Student: A phenylalanine, flanked by two others, lies on the strands of our target, a bacterial cold-shock protein. How does the 80-residue minibinder meet it?

The target sequence: MQGQIKKLNSERGFGFIRMDNGEDVFFHNSSVTDGSFASLREGQQVTFETESSPRGPRARNVRAS

The starting binder: GSYTLEEIKELVKELLEEAVENGEEPPELVSLVDLDDSYYVVLNNPPGVAFKLSKEEAKEMREFAKELNKKYPDYKIGFQ

Predicted starting complex, target first:
């Protein structure tokens, strides 16, 4: 999947990716696998996968594209 | 599995009150996120929890945050 980083909270280590369908998906900094969370910027194109969790879907394997 | 707005408010209040009681920094525990088209409450303890709010629910959460900020003026929370 692809999207743009819509929001980053670097201090708390999370963000949201806006997908082409207009939906947002949450990710934690631990889900960034290629490079580092600190190198990501709002507006950055990323690729990722979704996973189910007890508290809703979230992104994993987040990487700059 | 879904949470009502009142349940989310109670979680936020409990986390804030625990942080105050324990001398922790409340912004480390709760973030209110405004994405222009959508609104979220992110709980940072445990990490990785986000609750989507409707626009109407976000209005109520803002008023609730103002109430909490009055009670705990050193531990302000709000949408970012």
């Amino acid at each position: 999947m692809q999207g743009q980083i819509k929001k980053l909270n670097s201090e708390r280590g999370f963000g949201f990716i806006r997908m082409d369908n207009g939906e947002d998906v949450f990710f934690h900094n631990s889900s960034v696998t290629d490079g580092s969370f600190a190198s990501l910027r709002e507006g950055q194109q990323v690729t990722f996968e979704t996973e189910s969790s007890p508290r809703g879907p979230r992104a994993r394997n987040v990487r700059a594209s | 599995g879904s949470y009502t707005l009142e349940e989310i408010k109670e979680l936020v209040k409990e986390l804030l009150e625990e942080a105050v009681e324990n001398g922790e920094e409340p912004p480390e525990l709760v973030s209110l996120v405004d994405l222009d088209d959508s609104y979220y409450v992110v709980l940072n303890n445990p990490p990785g929890v986000a609750f989507k709010l409707s626009k109407e629910e976000a209005k109520e959460m803002r008023e609730f945050a103002k109430e909490l900020n009055k009670k705990y003026p050193d531990y302000k929370i709000g949408f970012q």

Tutor: Every structure here is a computed model, so the binding outcomes drawn from them are predictions, not measurements. Your residue is target F16, which forms an aromatic patch with F14 and F26. Binder S31, V33, L35, Y40, V42 and A50 cover that patch. Around it lie charged target residues, including K6, K7, R12, R18, D24 and R55. Each round mutates the best design so far, the parent, and is compared with it.

Student: What does the binder mutation N45G do?

Tutor: It is predicted to be beneficial and is carried forward. The loop asparagine has no steady contact, and glycine only grazes target H28. Elsewhere, binder S31 and the backbone of V30 gain hydrogen bonds to target R12. Glycine might let this loop settle differently, but its own contacts don't explain the gain.

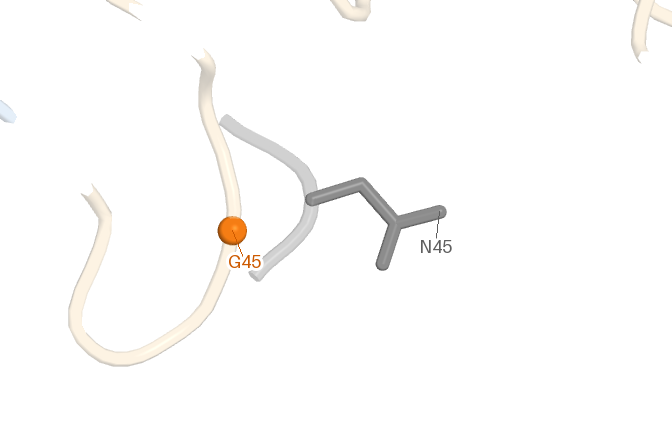
Close-up of N45G with the old binder laid onto the new pose, the old side chain gray and the new one orange; target residues, blue in close-ups, are too distant to appear. Here and below, any dashes link polar atoms that lie close in one sampled model; only those that persist from model to model count as bonds in the text.

Student: What about Y3F, G45D and E57D together?

Tutor: That variant is inferior by the score. Binder Y3 rests against target P54 and makes a backbone hydrogen bond to R55, whereas phenylalanine only brushes both. Shortening E57, in the binder's second helix, loses its salt bridge to R55, and D45 hardly reaches that arginine. A looser hold on R55 may be the cause, though no mutation is isolated.

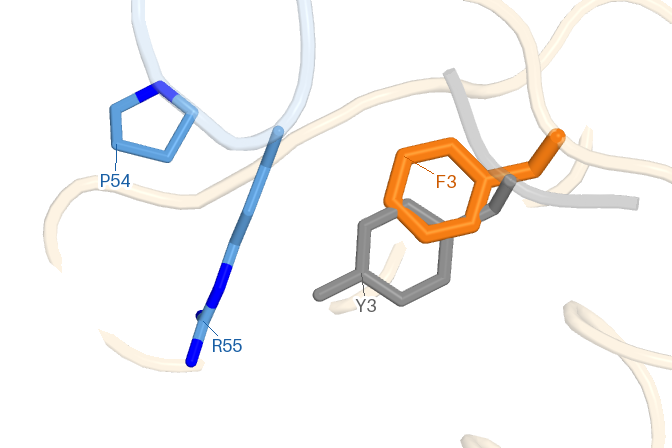
Binder Y3F beside target P54 and R55.

Student: And G45L alone?

Tutor: The predicted effect is negative. Leucine finds no lasting partner, and nearby binder P47 comes away from target R58. New contacts from binder E28 to target R12 and binder Q80 to target N9 don't compensate. Perhaps the branched, greasy side chain disturbs the loop.

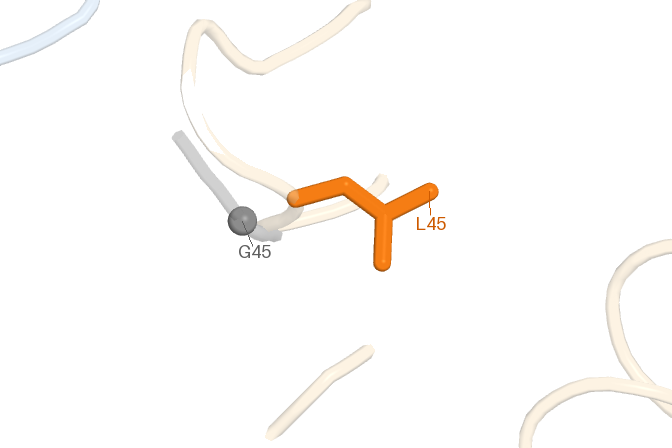
Binder G45L, with no target residue near enough to draw.

Student: How do I8Q, V33E and G48A fare?

Tutor: Together they are predicted to be deleterious. Binder position 8, in the first helix, loses its packing against target R55. On the first strand, E33 keeps valine's contacts with target F14 and F16, and forms a salt bridge to K7 and a hydrogen bond to N9. Loop residue A48 adds packing against target F26 and H28. The cost of burying a carboxylate beside aromatic rings may outweigh those additions, but any of the three could be responsible.

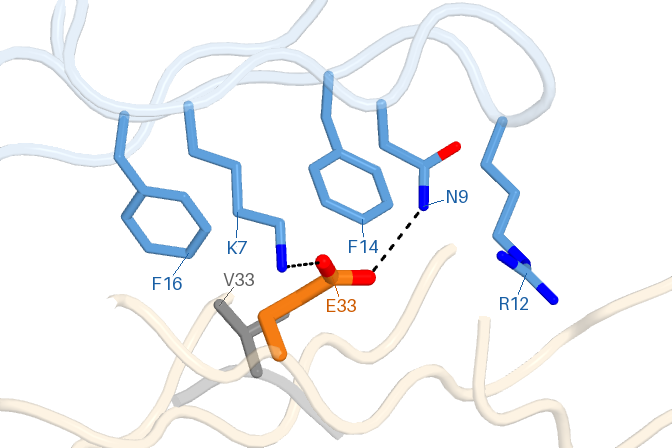
Binder V33E among target K7, N9, R12, F14 and F16.

Student: What happens with E28S, L35Y and F51Q?

Tutor: The predicted effect is strongly negative. In the parent, binder E28 grazes target R12, L35 lies against target K7, F16 and D24, and F51, on the third strand, meets target P54 and R55. The variant cannot be placed reliably on the target, so there are no new contacts to interpret, and the blame can't be divided.

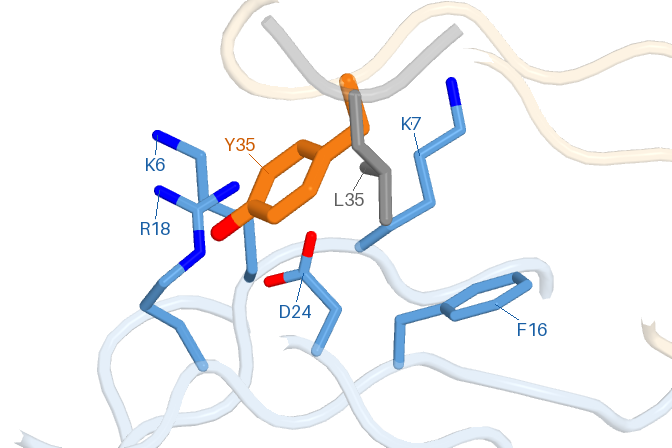
Binder L35Y, laid onto the earlier design's pose, with target K6, K7, F16, R18 and D24.

Student: What does S38T change?

Tutor: It is predicted to be neutral, so the parent stays. This loop serine only skims target D24, and threonine has no steady contact. There seems to be little at stake in that touch.

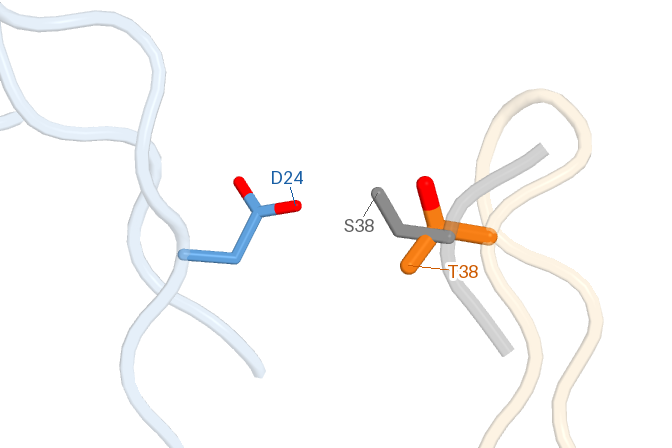
Binder S38T near target D24.

Student: Suppose the round is just L35R.

Tutor: The result is far inferior by the score, and no dependable bound arrangement emerges. The loop leucine offers a nonpolar surface to target F16 and probably to the hydrocarbon stem of K7. Arginine could in principle pair with target D24, but it also brings positive charge toward K6, K7 and R18, which may repel it.

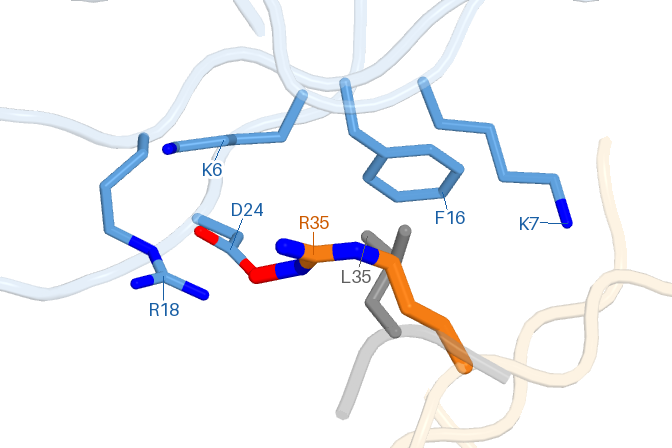
Binder L35R with target K6, K7, F16, R18 and D24.

Student: And the opposite charge, L35D?

Tutor: That is predicted to be strongly deleterious too, again with no trustworthy placement. Aspartate lacks leucine's greasy surface and would sit near the like charge of target D24. Since both charges fare badly, lost nonpolar packing is the simpler inference.

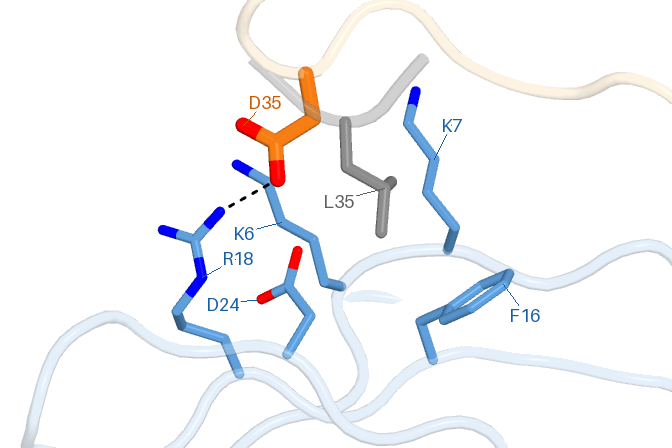
Binder L35D with target K6, K7, F16, R18 and D24.

Student: How does E57Q compare with the parent?

Tutor: The two are about level by the score, and the mutation isn't kept. Glutamine gives up the salt bridge to target R55. Backbone hydrogen bonds also shift: binder G48 loses one to target R58, and binder Q80 gains one to target K7. The salt bridge appears dispensable, as solvent-exposed ones often are.

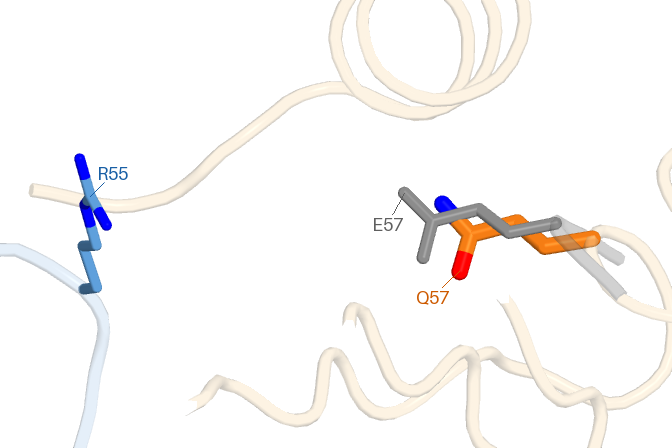
Binder E57Q beside target R55.

Student: What about S31Q, on the first strand?

Tutor: Its predicted effect is negative. Serine hydrogen-bonds to target R12 and sits against F14, while glutamine does neither steadily. Backbone hydrogen bonds from binder V30 to target R12 and binder G48 to target R58 also go. The space may be too tight for a long side chain.

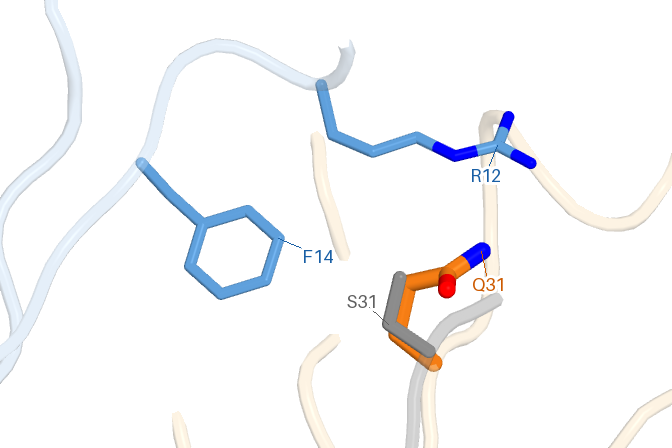
Binder S31Q with target R12 and F14.

Student: And N44Q?

Tutor: The prediction is neutral, and asparagine stays. Either amide hydrogen-bonds from this loop to the backbone of target R12, so the extra length seems tolerated. Binder G48 again loses its bond to target R58, which suggests that bond is not decisive.

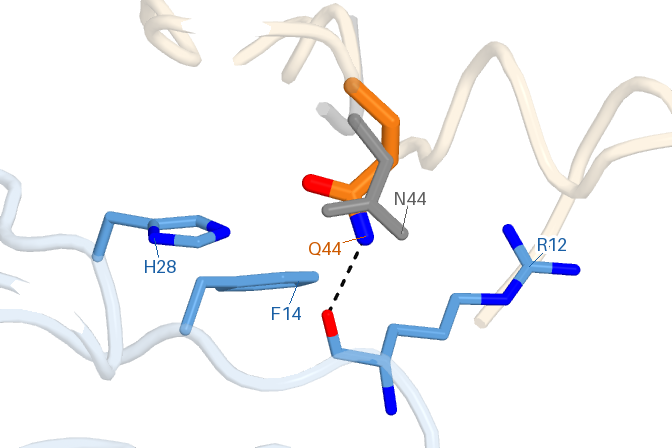
Binder N44Q with target R12, F14 and H28.

Student: What comes of combining A50I, K52D and E57D?

Tutor: They are predicted to be highly deleterious, leaving the binder's position uncertain. In the parent's third strand, A50 fits against target F16 and F26, and K52 makes a backbone hydrogen bond to target R55, the salt-bridge partner of binder E57. Isoleucine may crowd the rings, and aspartate generally suits strands poorly, but this round can't separate those explanations.

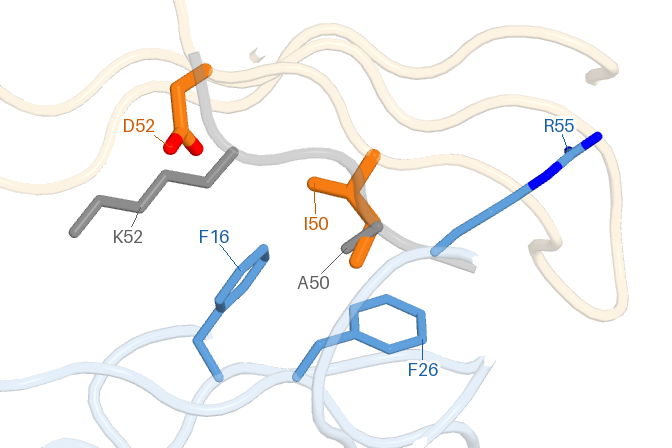
Binder A50I and K52D with target F16, F26 and R55.

Student: What about P27M, S31T and Y40F?

Tutor: This variant is superior by the score and becomes the parent. Loop residue M27 loses proline's backbone hydrogen bond to target R12. T31 also drops its bond to R12 but stays against F14. On the second strand, F40 keeps target F16 and adds contact with D24.

Elsewhere, binder V30 and N44 lose hydrogen bonds to R12 while E28 gains one, and target R18 acquires a backbone hydrogen bond from binder L35 and a salt bridge from D37. Adding a methyl at 31 and removing a hydroxyl at 40 plausibly suits the aromatic patch, but the credit belongs to the trio.

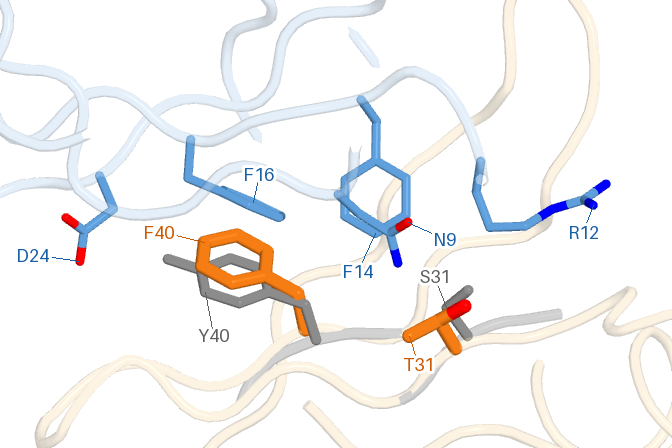
Binder S31T and Y40F with target N9, R12, F14, F16 and D24.

Student: How does Y3R do on that parent?

Tutor: It is predicted to be neutral and isn't adopted. Here the loop tyrosine only brushes target P54 and R55, so probably little is lost when arginine makes no steady contact.

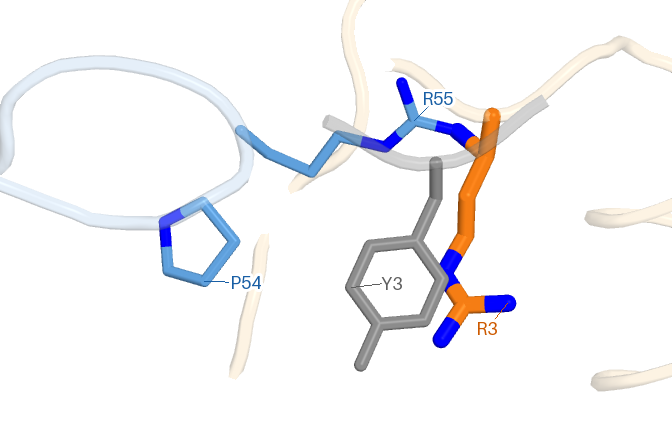
Binder Y3R near target P54 and R55.

Student: And L35D in this background?

Tutor: Once more the predicted effect is strongly negative, with no reliable complex. The parent's leucine contacts target K6, K7, F16 and D24, and its backbone bonds to R18. The three adopted mutations apparently don't make its packing expendable.

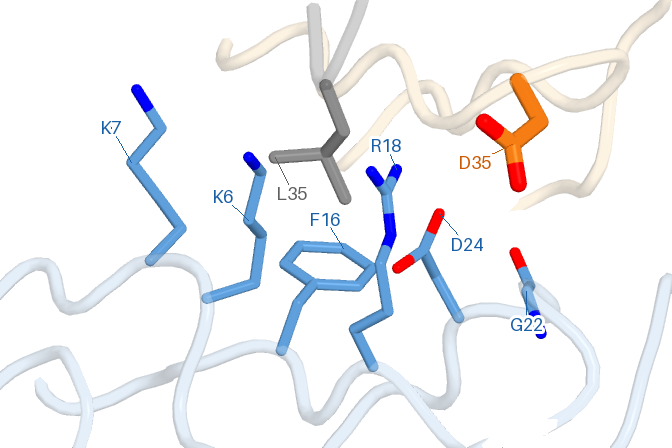
Binder L35D, laid onto the earlier design's pose, with target K6, K7, F16, R18, G22 and D24.

Student: What does G45N, restoring the original residue, do?

Tutor: It is predicted to be beneficial and is carried forward. Glycine's backbone hydrogen bond to target H28 disappears, and asparagine has no steady partner. Binder P47 now leans on H28, while binder E28 loses its backbone bond to target R12. These contacts don't explain why opposite swaps both help; the preference presumably depends on the surrounding sequence.

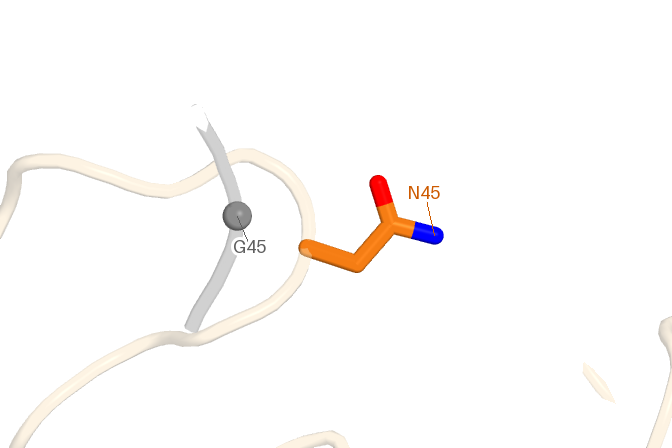
Binder G45N, with no target residue near enough to draw.

Student: How about A50M?

Tutor: By the score it is far inferior. Methionine keeps alanine's contact with target F26 and reaches G56 and P57 as well. More contact need not mean a better fit: the longer side chain may strain the way the strand lies over the aromatic patch. That would also fit the round containing A50I.

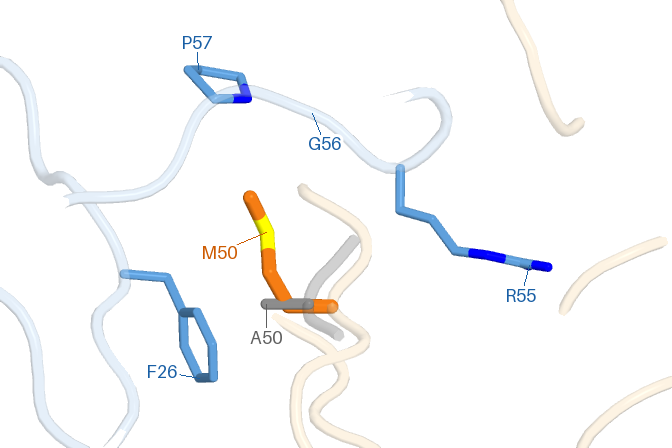
Binder A50M with target F26, R55, G56 and P57.

Student: And L35Y by itself?

Tutor: It is predicted to be deleterious, though less so than the charged replacements. Tyrosine retains target K7, F16 and D24, adds K6 and hydrogen-bonds to D24. However, binder F40 leaves D24, and binder D37 loses its salt bridge to target R18, along with an unfavorable approach to D24. The ring may preserve nonpolar packing while displacing its neighbors.

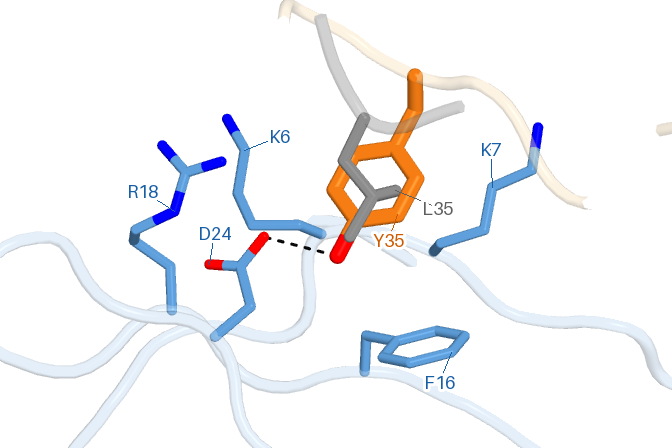
Binder L35Y with target K6, K7, F16, R18 and D24.

Student: What does F64L do?

Tutor: The predicted effect is negligible, and the parent stays. Neither residue at this position in the second helix has a steady target contact, which fits that outcome.

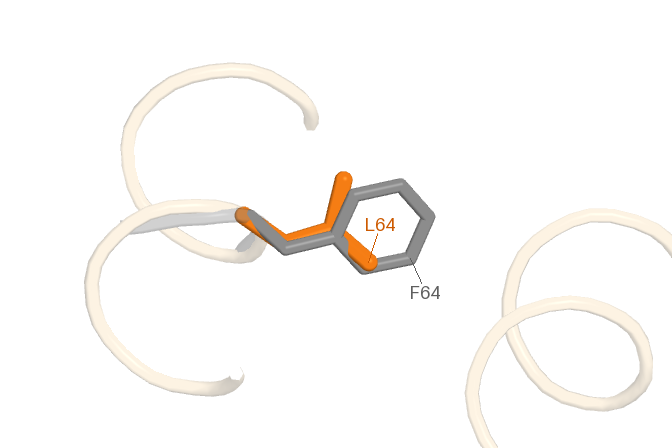
Binder F64L, with no target residue near enough to draw.

Student: Which design is best overall?

Tutor: The one carrying P27M, S31T and Y40F, with asparagine restored at 45. It is far superior to the start by the score, and its interface is predicted with confidence.

Its sequence: GSYTLEEIKELVKELLEEAVENGEEPMELVTLVDLDDSYFVVLNNPPGVAFKLSKEEAKEMREFAKELNKKYPDYKIGFQ

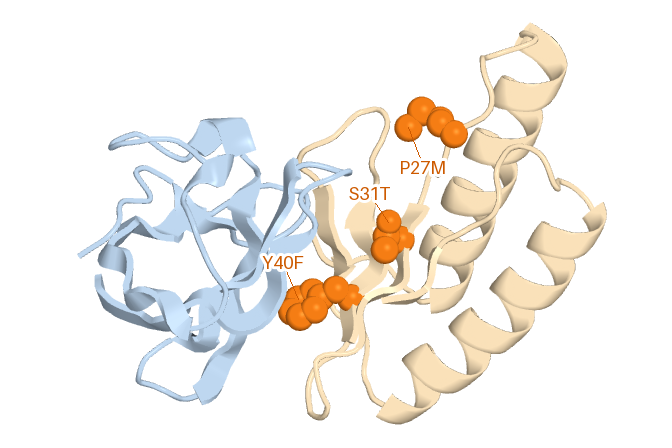
The whole final complex, target pale blue and binder pale orange, with side chains that differ from the start as orange spheres.

Student: So what does this target want from a binder?

Tutor: The predictions favor a close-fitting, largely nonpolar face over target F14, F16 and F26. The binder supplies it with compact T31, valines at 33 and 42, leucine at 35, aromatic F40 and small A50. The evidence is clearest for L35 and A50; T31 and F40 are supported only together with M27, and V42 is never varied.

Around that face, the model places polar partners: binder E28 pairs with target R12 and binder D37 with target R18, while binder S38, G48 and Q80 hydrogen-bond to target D24, R58 and N9 respectively. Single mutations at binder 3, 38, 44, 57 and 64 make little difference. The predictions disfavor charge at 35 and bulk at 50 most of all, followed by tyrosine at 35, glutamine at 31 and leucine at 45.